Client: How does a binder cover a patch of leucines and valines when charged side chains, mostly acidic, lie right beside it? That is the problem at this helical site on a bacterial MmcQ/YjbR family DNA-binding protein.

The target is: MRVVEARRLLLKLSNVTEGRSYGMPSFLLNGRFLARFRDDDTVLVLQLATISERDVLMELDPRAFFFTEHYRDYPAVLVRLAEVARPLLIDVVTEAWRHVASLPPPRPRKKPARGRKRGERSRGRDSHSEGRG

The starting minibinder, of 93 residues, is: MSEFERELERHLEAHEREVARIKAESEAAGDISYRALLKAQLRLFDKADDAVDKHEDLAERGEDDSGYTDDEFDEVARQYAKRGMALVKEAVA

A model of the two together, with the target as the first chain:
């Protein structure tokens, strides 16, 4: 899929806006990380519900779907836009949107984070816990 | 065949029927529903994980008939999940 088409797909989803996550341009949904482009717009980083979902996608199409060590414990998948089938990417992006849309609104953090960040900070500081990846 | 493996076989058989149904519906619609196929595979993962948890608990009480360790339960469940994935791959081929 061309980057212009992937961008259009993302911006057509309800309540998706462009913003920043960990200082990088990102697509956000209700203040939470949904997606970002990287590697000169050749790769889409996409939020998933679970690491198992990433495993299924990588098994289905290992040319299109992958992750790097940075994402090992984070439920996100990297997508090579030149390799992914258009109907597959539409379905996966739409499901990612459904997942993020189903999450409760980010709450202000009232206490110190315990180990990993998981949206326990104030909403101004924690638009999503792991938008970097 | 252990009861654990019989349970996994039942889940895989249900998965096979579900994948066949999704494929038939996709063909009738003229469009592959990757969403439905991926959800079916994730359901199989959930059922396999539940079976592992159940039978590991039975093993701790001496009531499991497989003789598997925790790692062996995981490996067998992973093999069944891979068989489920092969059906999904065939459906989109």
């Amino acid at each position: 899929m061309r980057v212009v088409e992937a961008r259009r797909l993302l911006l057509k989803l309800s309540n998706v806006t462009e913003g920043r996550s960990y200082g990088m341009p990102s697509f956000l949904l209700n203040g939470r990380f949904l997606a970002r482009f990287r590697d000169d717009d050749t790769v889409l980083v996409l939020q998933l519900a679970t690491i198992s979902e990433r495993d299924v996608l990588m098994e289905l199409d290992p040319r299109a779907f992958f992750f790097t060590e940075h994402y090992r414990d984070y439920p996100a998948v990297l997508v090579r836009l030149a390799e992914v089938a258009r109907p597959l990417l539409i379905d996966v992006v739409t499901e990612a949107w459904r997942h993020v849309a189903s999450l409760p609104p980010p709450r202000p953090r009232k206490k110190p984070a315990r180990g990993r960040k998981r949206g326990e900070r104030s909403r101004g500081r924690d638009s999503h816990s792991e938008g970097r990846g | 065949m252990s009861e654990f493996e019989r349970e996994l076989e039942r889940h895989l058989e249900a998965h096979e029927r579900e994948v066949a149904r999704i494929k038939a519906e996709s063909e009738a619609a003229g469009d592959i529903s990757y969403r439905a196929l991926l959800k079916a595979q994730l359901r199989l993962f959930d059922k396999a994980d539940d079976a592992v948890d159940k039978h590991e608990d039975l093993a701790e009480r001496g009531e499991d008939d497989s003789g598997y360790t925790d790692d062996e339960f995981d490996e067998v469940a992973r093999q069944y999940a891979k068989r489920g994935m092969a059906l999904v791959k065939e459906a989109v081929a």

Consultant: It has to bury nonpolar surface while leaving the charges with partners or water. Every structure and binding outcome here comes from computational prediction, not measurement. Each substitution is compared with the working design, meaning the best so far.

Client: Does binder Q41→R enhance affinity, reduce it, or prove neutral?

Consultant: It sharply reduces predicted affinity. Q41, on the binder's second helix, rests against target V56. With arginine, no reliable bound arrangement emerges, so I can only infer that a longer, charged side chain suits that nonpolar neighbor poorly.

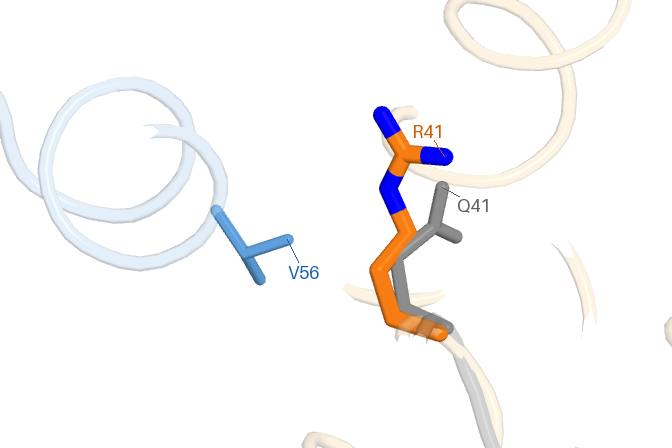
Q41→R overlaid on the earlier pose near target V56, with the old side chain gray, the new one orange and target residues blue. In every panel, a dashed line is a polar contact in that particular model; only those that persist from model to model count as bonds in the text.

Client: Does Y34→I undermine what the working design already does well?

Consultant: Yes, severely, in the prediction. Binder Y34, on the second helix, lies against target P87, L88 and D91, with a backbone hydrogen bond to D91. The variant cannot be placed with confidence. Isoleucine probably lacks the ring's reach and broad face.

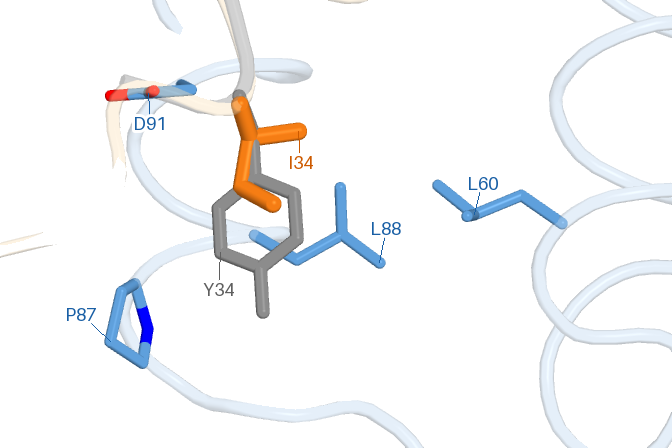
Y34→I overlaid on the earlier pose, with target L60, P87, L88 and D91.

Client: What does L38→E do to affinity?

Consultant: It is predicted to reduce it greatly. Binder L38, a helical turn further on, meets target L57, while the glutamate variant finds no dependable placement. Burying a carboxylate against leucine likely strips away its water with nothing in return.

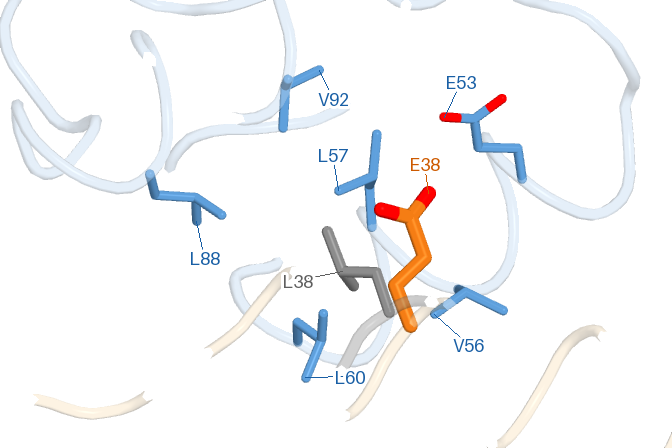
L38→E with target E53, V56, L57, L60, L88 and V92.

Client: After L42→R, does the binder hold on more or less avidly?

Consultant: Less avidly, as modelled. Binder L42, on the second helix, covers target S52, E53 and V56. Arginine forms a salt bridge with E53, but the binder shifts and its K39 loses a bridge to target E95. The new pairing apparently cannot repay those losses.

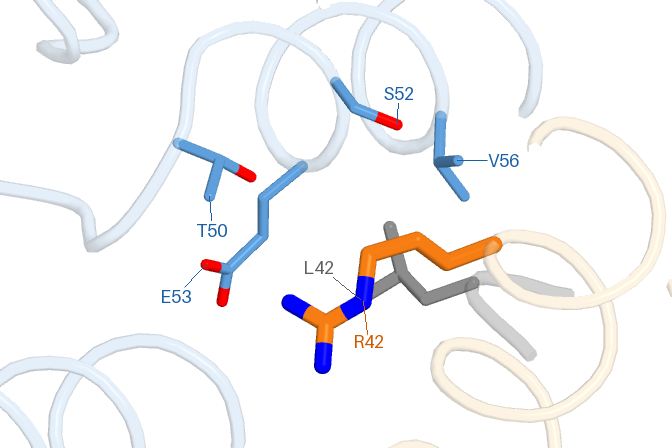
L42→R with target T50, S52, E53 and V56.

Client: Tell me whether D31→R affects binding.

Consultant: It seems to: predicted binding improves, and R31 joins the working design. The binder's loop residue D31 has no stable partner on the target, whereas arginine makes a salt bridge with target D91. The gain could come from that pairing or from removing a negative charge near an acid.

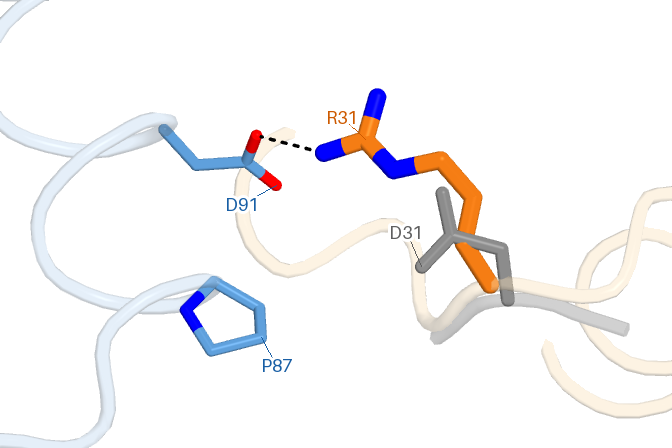
D31→R with target P87 and D91.

Client: How would you classify R31→H: enhancing, reducing or neutral?

Consultant: Neutral, by prediction, so R31 stays. Histidine gives up the bridge to target D91 and makes no lasting contact. This suggests that being rid of the aspartate matters more than the bridge itself.

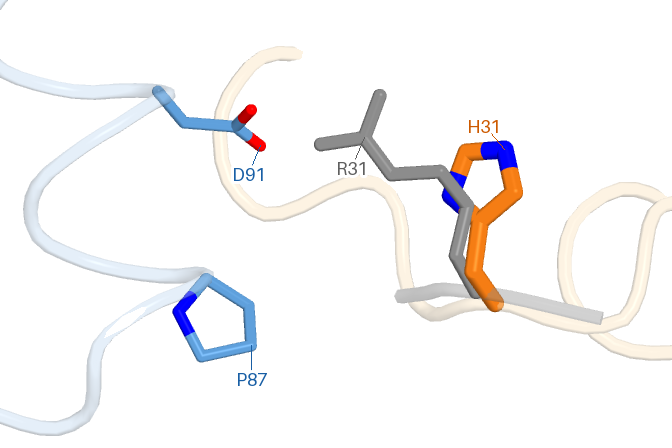
R31→H beside target P87 and D91.

Client: Does R35→A undercut the working design?

Consultant: No, it is predicted to build on it, and A35 is kept. On the second helix, binder R35 pairs with target E95 but also sits against the positive target R98. Alanine retains the backbone hydrogen bond to target D91 and nestles against D91 and E95. Less bulk and repulsion may outweigh the lost bridge, although binder K39 now lies near R98.

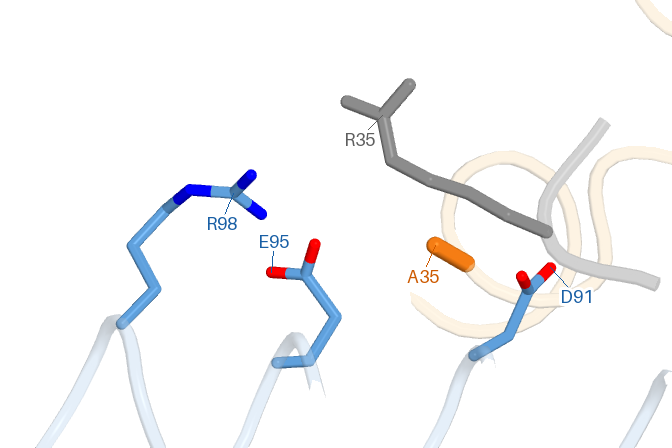
R35→A with target D91, E95 and R98.

Client: What happens to affinity with D49→E?

Consultant: Computed affinity stays about level, and D49 remains. This second-helix aspartate forms salt bridges with target R121 and R123, which the longer glutamate does not maintain. Those pairings, outside the helical site, apparently contribute little.

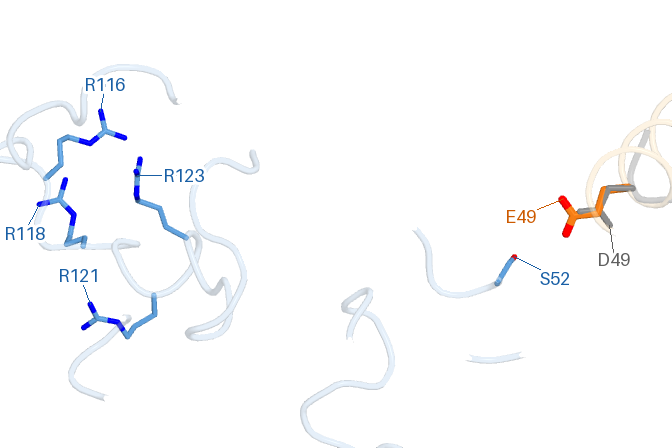
D49→E with target S52, R116, R118, R121 and R123.

Client: Is binding more or less avid after A48→G?

Consultant: Apparently neither; modelled binding looks unchanged, so A48 stays. Neither residue at this second-helix position keeps in touch with the target. Glycine generally loosens helices, and the binder does shift, but without evident cost.

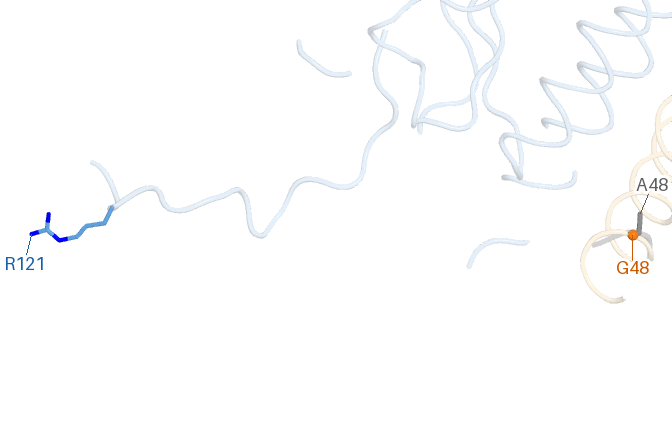
A48→G with target R121.

Client: Tell me whether Y34→R changes how the binder binds.

Consultant: Predicted binding weakens greatly. Arginine loses the tyrosine's hold on target P87, L88 and D91. The binder moves, its A35 loses the hydrogen bond to D91 and its contact with target E95, and its L42 leaves target S52. With isoleucine also faring badly, the ring seems to anchor this end of the helix.

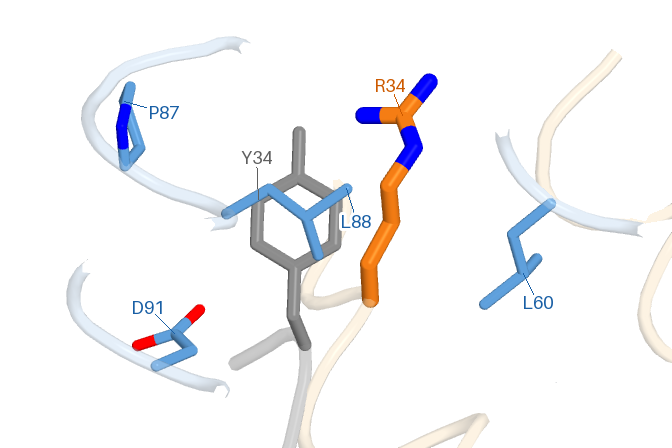
Y34→R with target L60, P87, L88 and D91.

Client: Classify L38→F as affinity-enhancing, affinity-reducing or neutral.

Consultant: Strongly affinity-reducing, as computed. Where binder L38 meets target L57, phenylalanine also reaches target V56, L60 and L88, yet the binder is displaced. The ring is probably too bulky to let the helix seat properly, so touching more residues need not mean fitting better.

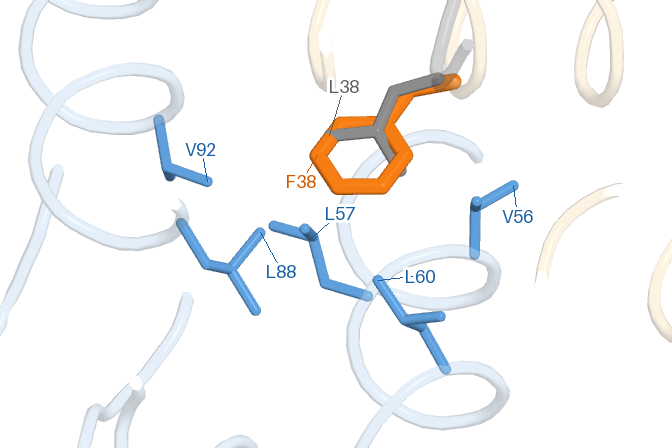
L38→F with target V56, L57, L60, L88 and V92.

Client: Does K82→L undermine the working design?

Consultant: No, it keeps pace in the prediction, and K82 is retained. On the binder's third helix, lysine has no regular contact with the target, while leucine leans on target E59. A nonpolar contact with a charged residue presumably offers little.

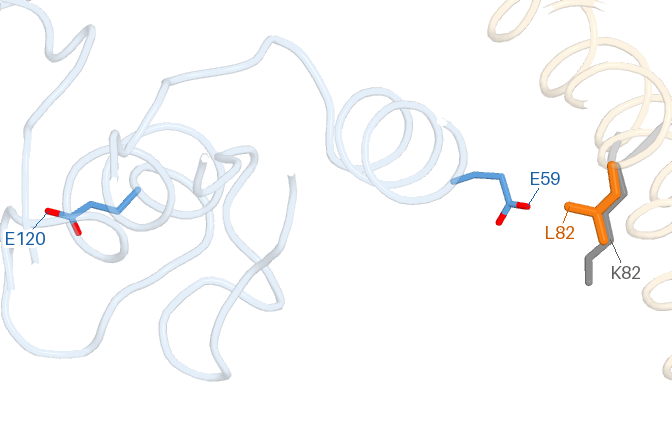
K82→L with target E59 and E120.

Client: What does R31→E do to affinity?

Consultant: It lowers the expected affinity. The loop's salt bridge to target D91 disappears, and glutamate finds no partner. Histidine loses that bridge without penalty, while both acids rank below arginine, so negative charge near D91 is the likely problem.

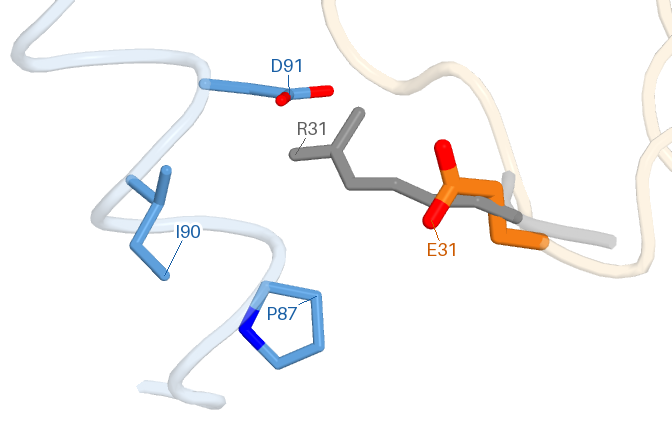
R31→E with target P87, I90 and D91.

Client: After V52→I, does the binder bind more or less avidly?

Consultant: Neither, by prediction, and V52 stays. This second-helix valine only grazes target R121, while the slightly larger isoleucine rests on target R118. Contact with that arginine-rich stretch again seems to count for little.

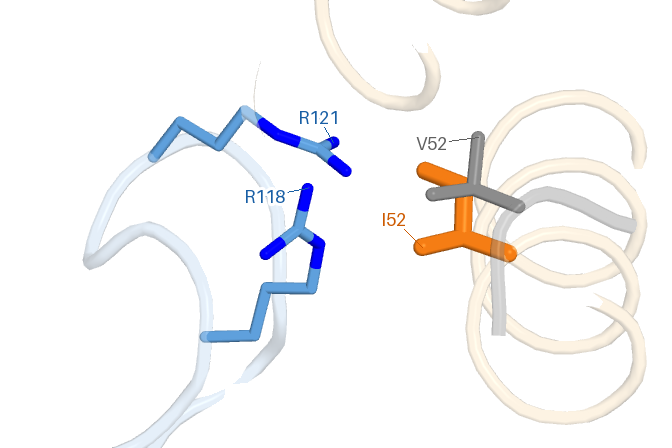
V52→I with target R118 and R121.

Client: Does L38→I affect binding?

Consultant: It seems to: modelled binding improves, and I38 enters the working design. Its contact moves from target L57 to V56 and L60. Meanwhile binder K89 loses its packing against target E59 and L60 and its hydrogen bond to the E59 backbone. Isoleucine branches closer to the backbone than leucine, which may fit this patch better without glutamate's charge or phenylalanine's bulk.

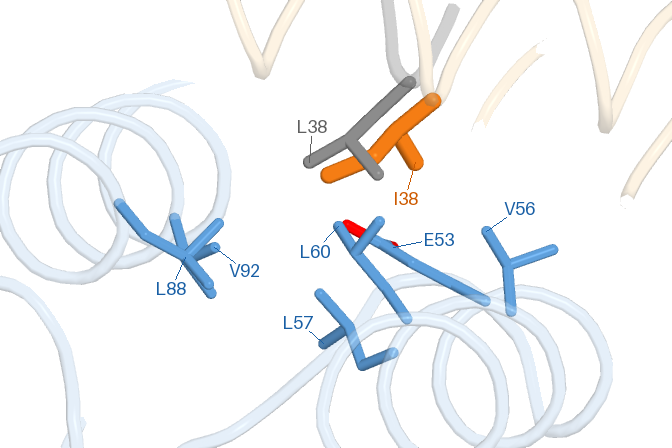
L38→I with target E53, V56, L57, L60, L88 and V92.

Client: Is M85→F enhancing, reducing or neutral?

Consultant: It reduces predicted affinity. From the binder's third helix, both side chains lie against target V56, E59 and L60, so the contacts do not explain the difference. Flexible methionine may simply conform better than a rigid ring.

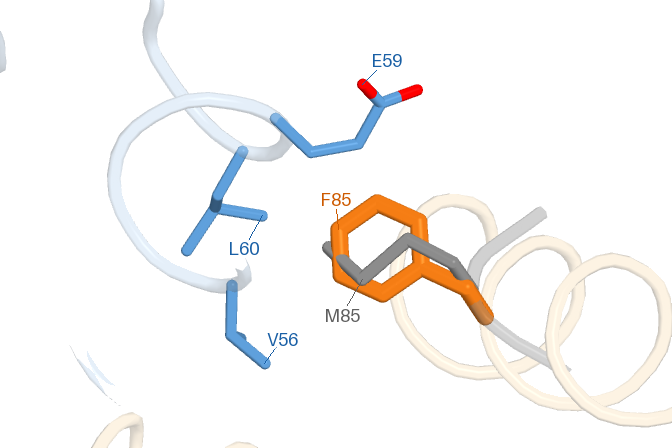
M85→F with target V56, E59 and L60.

Client: Does A35→N undermine what the working design does well?

Consultant: Yes, it is predicted to. Asparagine keeps the backbone hydrogen bond to target D91 and adds a hydrogen bond to target E95, but loses alanine's packing against D91. Since alanine also outranks arginine, a small side chain seems more useful here than a polar partner for E95.

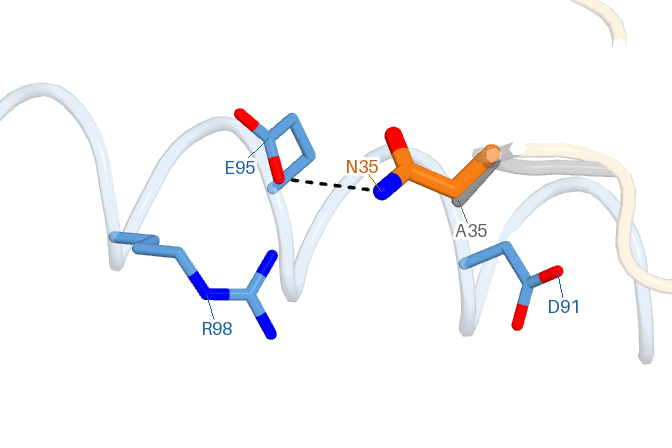
A35→N with target D91, E95 and R98.

Client: What does K39→I do to affinity?

Consultant: It leaves computed affinity about the same, so K39 stays. This second-helix lysine lies along target E95 and forms a salt bridge with it, but is also close to target R98. Isoleucine merely brushes E95. Losing an attraction and a repulsion together may roughly cancel.

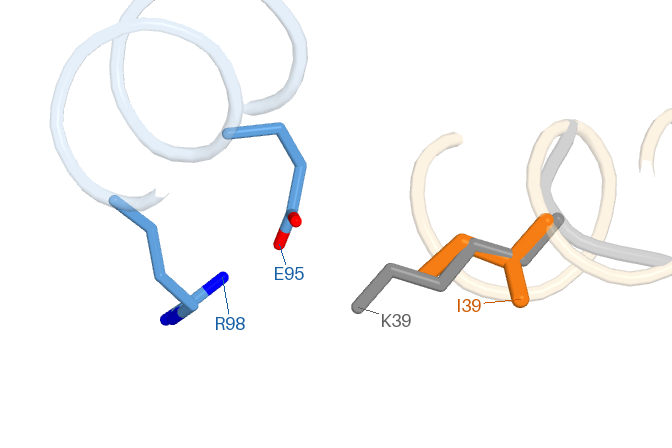
K39→I with target E95 and R98.

Client: With D74→A, is binding more or less avid?

Consultant: Apparently neither; predicted binding holds level, and D74 remains. Neither side chain at this third-helix position engages the target consistently, so the charge probably matters little to the interface.

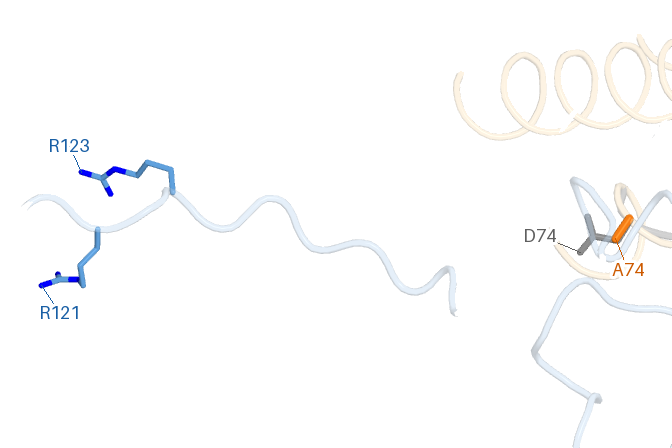
D74→A with target R121 and R123.

Client: Which design ranks best overall?

Consultant: The one carrying D31→R + R35→A + L38→I. It is predicted to bind far better than the starting design, and its interface is modelled with confidence.

Its sequence is: MSEFERELERHLEAHEREVARIKAESEAAGRISYAALIKAQLRLFDKADDAVDKHEDLAERGEDDSGYTDDEFDEVARQYAKRGMALVKEAVA

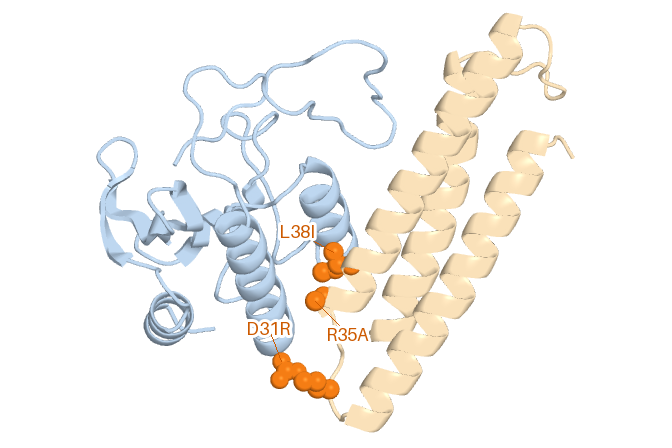
The whole final complex, with the target pale blue, the binder pale orange and the side chains of D31→R + R35→A + L38→I as orange spheres.

Client: So what does this target want from a binder?

Consultant: The predictions favor a closely fitted, largely nonpolar face over target V56 and L60. Isoleucine is the best of the residues tried at binder position 38, with Q41, L42 and M85 gathered around target V56. Binder F45 sits there too, and K89 pairs with target E59, though no substitution tests either one.

Along the target's other helical stretch, they favor aromatic binder Y34 against target P87, L88 and D91, and a small residue at binder position 35, whose backbone bonds to D91. Binder position 31 does best without negative charge, with arginine and histidine ranking alike.

The predictions argue against arginine at binder positions 34, 41 and 42, acids at 31 and 38, and phenylalanine at 38 and 85. They also disfavor trading the ring at 34 for isoleucine, or putting larger polar residues at 35. The substitutions tried at 39, 48, 49, 52, 74 and 82 change little. At this site, preserving the fit appears to matter more than adding a salt bridge or hydrogen bond.